The target was a bacterial CoA pyrophosphatase.

Target sequence: MKLPHFQLAPAPSSWDPNSDPRSSAVLALFIDDPEHGVSLLFTRRAAKMRAHAGQVGFPGGRREDFDKSPVATALREAHEEIGLLAKGVTLLGALPPLKSLDGKPVLPIVAFAPISLTDLTPSPDEVAEIFIVPWHELTQEKRKILKFNIFGKWRETPHYEALGHHVWGLTAWMVDRLKLTSAL

Starting minibinder: MTRIARLMVENVEELTRLMKKEGESPLLVQIAVSYFEIRFAKAETKEEEQAVLDNLQEVVQGYRELQ

Predicted structure:
């Protein structure tokens, strides 16, 4: 299967000097897996992390002073967390920034690498698991509505389920936005 | 950090603590936290942000009353 054509803004080549120094970048990485084809890569956070333990997301983290760009931030964090080598990565663009709970911007960088899942190594202190979902499964009607009850009131949240994994929250929303920018 | 964002963080932390004390499953705690996070992320105005905070505070208060 061919890599989808995304209509994305160019990935920024530098951090805006006026941007919040606590900004984050994440890497929405497509790989070409031998078994599953073009697939989106996710991480599950290690249980040792106090906040967001066990949550599914993209590799990424906070800007450091020496990061020249959001791309540099995303790739540095991906190397640390899953062993991704930056040399083989092709940038596809960026999604608009999201607001995290504490109000800080999170910039999703969209990229492709011609690797398989077995070329990566999770760092056990940060990542409990890495997994992939074939893009065709995310683009089909596999999206579900998760209904749950907190304090007597039923609520709904979108979620993706594939290959025994669940993706919800901000990460599912980033997937939704990728789908909207793809493939017509 | 804005006042609303600070209160969002504080109330999500409190909700997590209270839900765990009530014996809610770890999965339900994750889902509840993510639910409020995405609603806050999608809020585009101060009024929308405040509405998310109000709803979160109502849920937190409900758990507090269970002791």

The structures and effects described here all came from computer models, and none was checked by experiment.

## Variant 1: T16I

T16I, in the binder's first helix, was predicted to impair binding severely. T16 had made no consistent contact with the target, yet with isoleucine there, the binder could not be placed reliably. The contacts did not explain this, and the starting design remained the current lead.

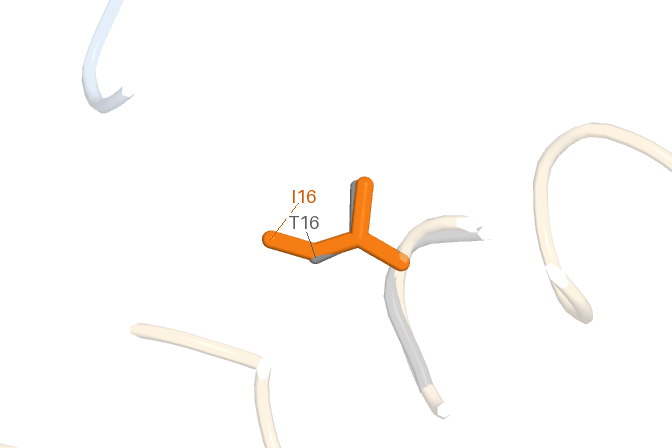
T16I is overlaid on the starting pose, with the old side chain gray and the new one orange; target residues, blue in these close-ups, are too distant to appear. Each close-up shows one of several predicted models, with close polar atoms joined by dashes; only those that persist from model to model count as bonds in the text.

## Variant 2: V9F/Y63A

Predicted binding was much weaker with V9F/Y63A, which altered the first and third helices. V9 had rested against the target's L101 and D102, and Y63 against its F151; the variant had no dependable binding position. Phenylalanine may have crowded the first patch, or alanine may have left the second uncovered.

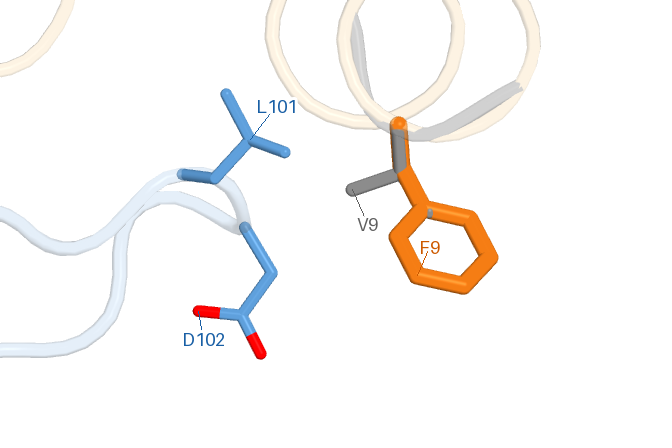
V9F is overlaid on the starting pose beside target L101 and D102.

## Variant 3: A41G

A41G, in the second helix, had a strongly negative predicted effect. The alanine's methyl group had touched the target's W173, and with glycine the model no longer settled on a complex. Glycine removes that small nonpolar contact and tends to loosen helices, and either could have mattered.

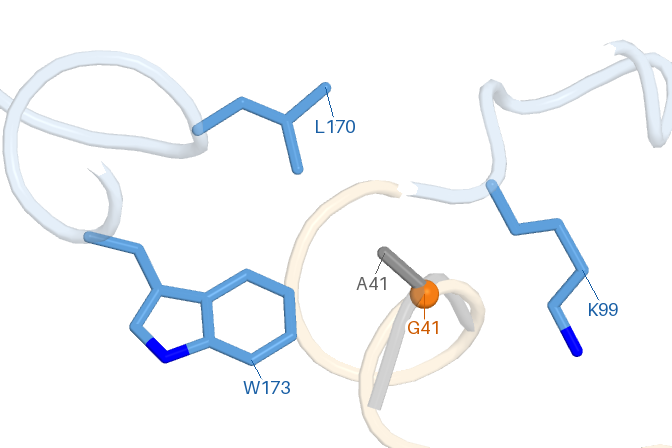
A41G is overlaid on the starting pose with target K99, L170 and W173.

## Variant 4: V9G/F40W

Combining V9G in the first helix with F40W in the second gave a poorer predicted binder. Where V9 had met the target's L101 and D102, glycine only grazed L101, and the binder's M8 lost L101 too. W40 kept the phenylalanine's packing on target K99 and L101, but hydrogen-bonded to the backbone of S100 in place of K99.

Elsewhere, the binder's Q30 gained a hydrogen bond to the backbone of target A53, and its E37 reached L170, while its I38 left W173. Thinner coverage of L101 was a plausible cost, although neither change was isolated.

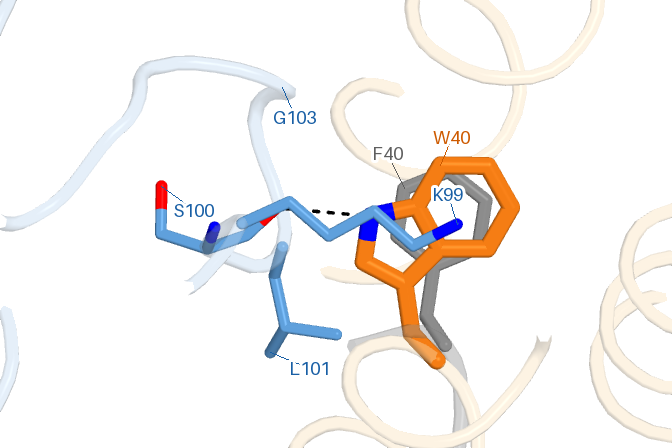
F40W is shown with target K99, S100, L101 and G103.

## Variant 5: A41K

A41K was predicted to weaken binding greatly. The contact between this second-helix alanine and target W173 gave way to an uncertain arrangement of the two proteins. A long, charged lysine may not have fitted there. Together with the glycine result, this suggested that the position needed a side chain, but a small one.

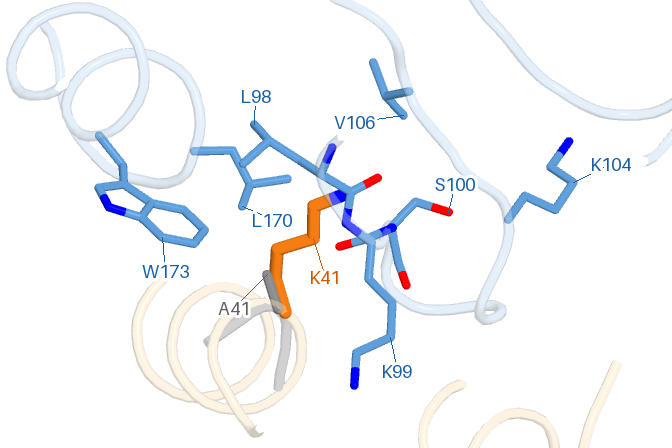
A41K is overlaid on the starting pose among target residues including K99, L170 and W173.

## Variant 6: I31V/A32L

The neighboring second-helix changes I31V/A32L made a far poorer predicted binder. I31 had lain against the target's L146, F148 and W168, and A32 against its I150. Afterward, no contacts could be assigned with confidence. Both replacements were still nonpolar, so shape was the likelier problem, perhaps the added bulk of leucine, but the pair could not be separated.

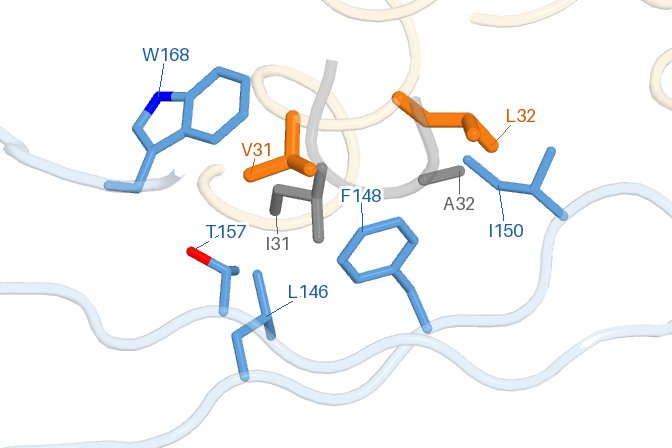
I31V/A32L is shown with target L146, F148, I150, T157 and W168.

## Variant 7: A5F

With A5F in the first helix, predicted binding was far weaker. A5 had sat against D102 in a target loop, whereas the variant had no well-defined placement. A large aromatic ring probably suited this close approach to a charged residue less well than a methyl group did.

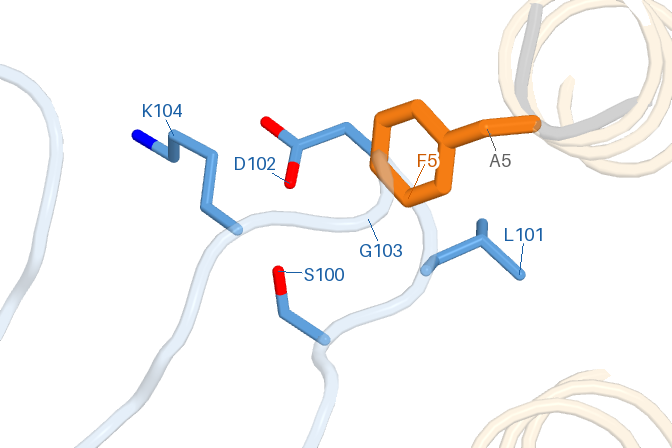
A5F is overlaid on the starting pose beside the target stretch from S100 to K104.

## Variant 8: F40D/K42F

F40D/K42F, at the end of the second helix, was predicted to impair binding sharply. F40 had covered target K99 and L101 and hydrogen-bonded to K99 through its backbone, while K42 had leaned on target W173. The new complex was too uncertain to interpret. Aspartate might seem a partner for K99, but it offers little of the ring's nonpolar surface. That loss, or a poor fit of the rigid F42, could have been responsible.

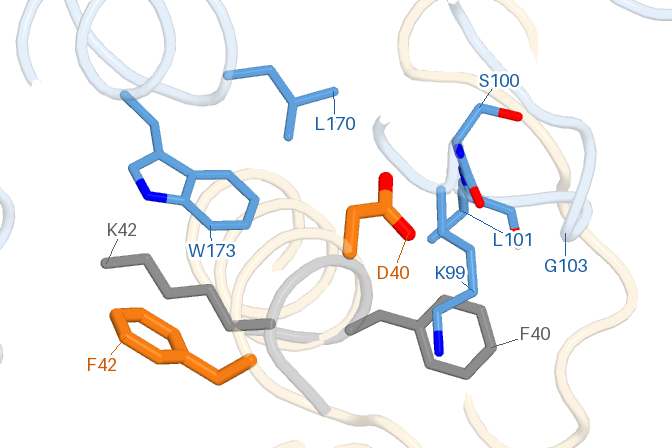
F40D/K42F is overlaid on the starting pose with target K99, L101 and W173 among the residues drawn.

## Variant 9: F40W/A43F

The predicted effect of F40W/A43F, spanning the second helix and the following loop, was strongly negative. F40 and A43 had both made backbone hydrogen bonds to target K99, and the variant yielded no trustworthy complex. Since W40 had still docked in variant 4, suspicion fell on the bulky F43, or on two large rings crowding each other.

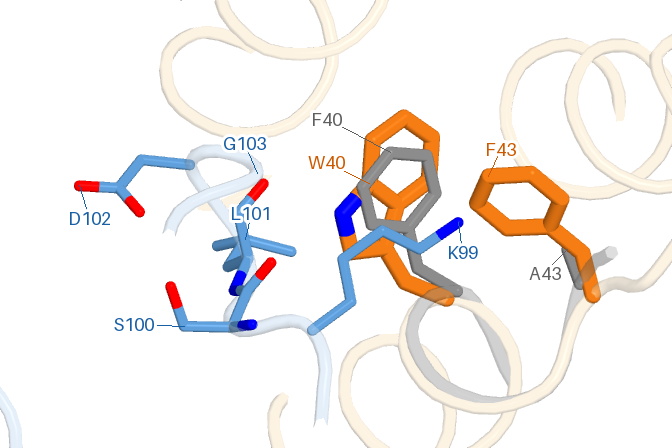
F40W/A43F is overlaid on the starting pose beside target K99, S100 and L101.

## Variant 10: A5N/L28Q

A5N/L28Q, in the first and second helices, was predicted to weaken binding substantially. A5 had contacted target D102, and L28 had nestled against target F148 and I150. With amides at both positions, the binder's location became unclear. Polar glutamine was probably a poor match for that greasy patch, though asparagine, like phenylalanine before it, may have been too large at position 5.

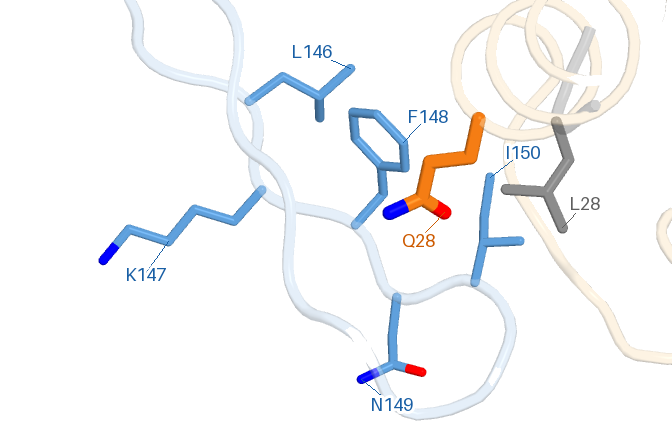
L28Q is shown beside the target stretch from L146 to I150.

## Variant 11: Q30F

Q30F, in the second helix, produced a much poorer predicted binder. Q30 had only brushed the target's A53, G54, Q55 and W168. Phenylalanine might have extended those contacts, but the model found no convincing way to dock the variant. The broad, rigid ring may not have fitted the space.

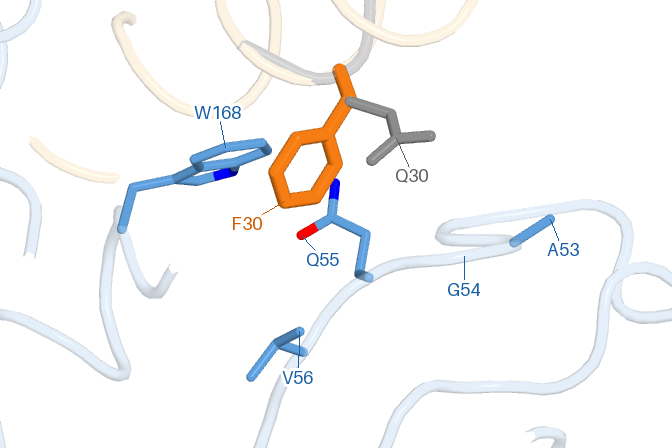
Q30F is overlaid on the starting pose with target A53, G54, Q55, V56 and W168.

## Variant 12: Q30M/G62K

Q30M/G62K, in the second and third helices, was predicted to improve binding. M30 packed against target W168, which glutamine had scarcely reached, and K62 lay against target F151, which glycine had only skimmed. The binder's I38 gained target P158, while its L27 lost W168 and its L28 and A32 lost I150.

Methionine is nonpolar but flexible, so it may have fitted where phenylalanine could not. Lysine offers a hydrocarbon stem to an aromatic ring and favors a helix more than glycine does. Either could have helped, and both were carried forward in the current lead.

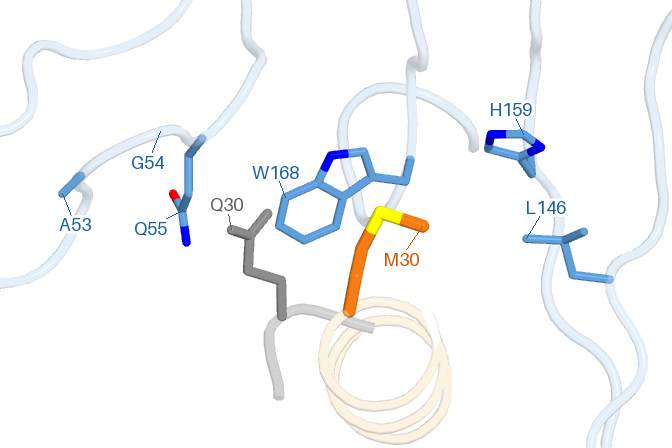
Q30M is shown among target residues including Q55, L146, H159 and W168.

## Variant 13: E13I/I38R

Predicted binding was weaker than the current lead's after E13I/I38R. Position 13, in the first helix, had no lasting target contact with either residue. In the second helix, I38 had packed on target P158 and G169. Arginine kept P158 and traded G169 for W173, but brought its positive charge close to the target's R143. Repulsion was a reasonable explanation, although an indirect effect of E13I remained possible.

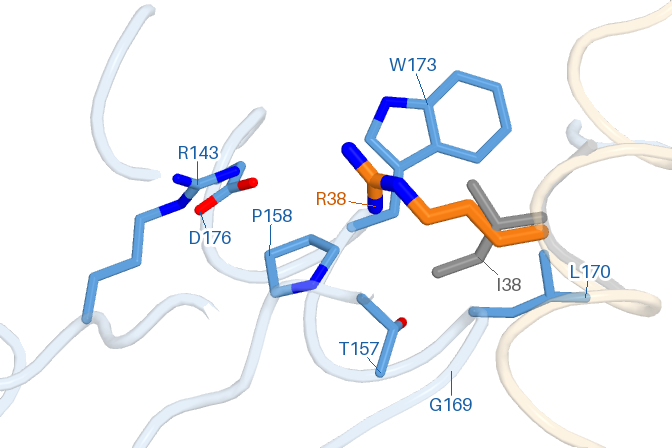
I38R is shown among target residues including R143, P158, G169 and W173.

## Variant 14: I31A

I31A, in the second helix, was predicted to strengthen binding greatly. In the current lead, I31 had touched target L146, F148 and T157; alanine kept the first two. Around it, the binder's L27 gained target L146, M30 gained H159, and V33 gained W168.

The smaller side chain apparently let the helix settle more snugly, bringing its neighbors into contact. This also hinted that lost bulk at position 31 had not been the trouble in variant 6, although the surrounding sequence differed. I31A joined Q30M/G62K in the current lead.

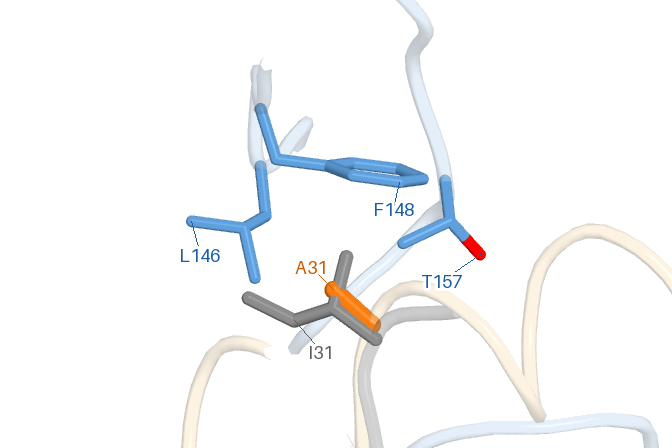
I31A is shown with target L146, F148 and T157.

## Variant 15: V12P

V12P, in the first helix, had a negative predicted effect. Proline touched target L101 just as valine had, but the binder's M1 and A5 lost D102, and its V9 lost L101. New contacts from binder L27 to target W168, and from binder E37 to target L101 and G169, evidently did not compensate. Proline lacks the backbone hydrogen that a helix needs, and probably distorted this one. The change was not kept.

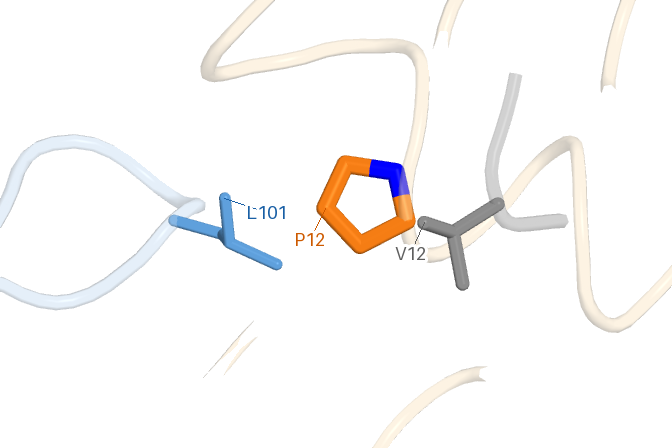
V12P is shown beside target L101.

## The resulting design

The best design overall was variant 14, carrying Q30M/I31A/G62K. It was a far better predicted binder than the starting design, with a confidently modelled interface.

Final sequence: MTRIARLMVENVEELTRLMKKEGESPLLVMAAVSYFEIRFAKAETKEEEQAVLDNLQEVVQKYRELQ

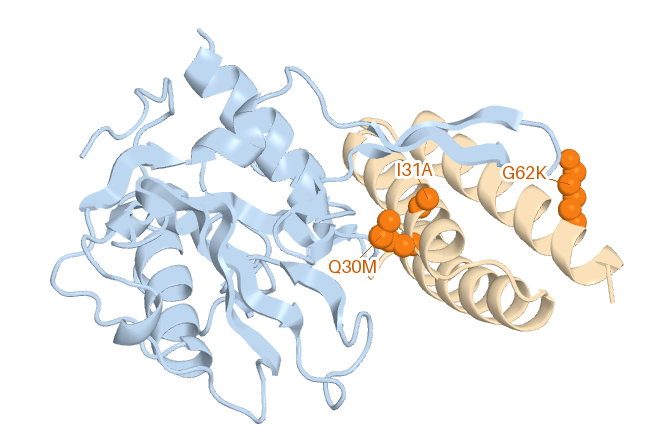
The whole final complex is shown with the target pale blue, the binder pale orange and the side chains that differ from the start as orange spheres.

## What the predictions favored

The predictions favored a closely fitted, largely nonpolar second helix. Binder L27, L28, A31 and Y35 covered the target's L146 and F148 patch, with small alanine preferred to isoleucine at 31. Flexible M30 and V33 met target W168, and I38, A41 and K42 met W173. Polar links accompanied this packing: binder S34 and E37 hydrogen-bonded to the backbone of target G169 and L170, while target K99 engaged the backbone of binder F40 and A43 and formed a salt bridge with E49.

On the flanks, the models favored an unbroken first helix, with A5, M8, V9 and V12 against target L101 and D102, and aromatic F40 also covering L101. The third helix offered the hydrocarbon surfaces of V59, K62, Y63 and L66 to target F151.

The clearest things to avoid were phenylalanine at binder positions 5 and 30, glycine or lysine at 41, proline at 12 and, for reasons unknown, isoleucine at 16. Paired changes argued more tentatively against added bulk at 32 or 43, polar residues at 28 or 40, and a positive charge at 38 near target R143.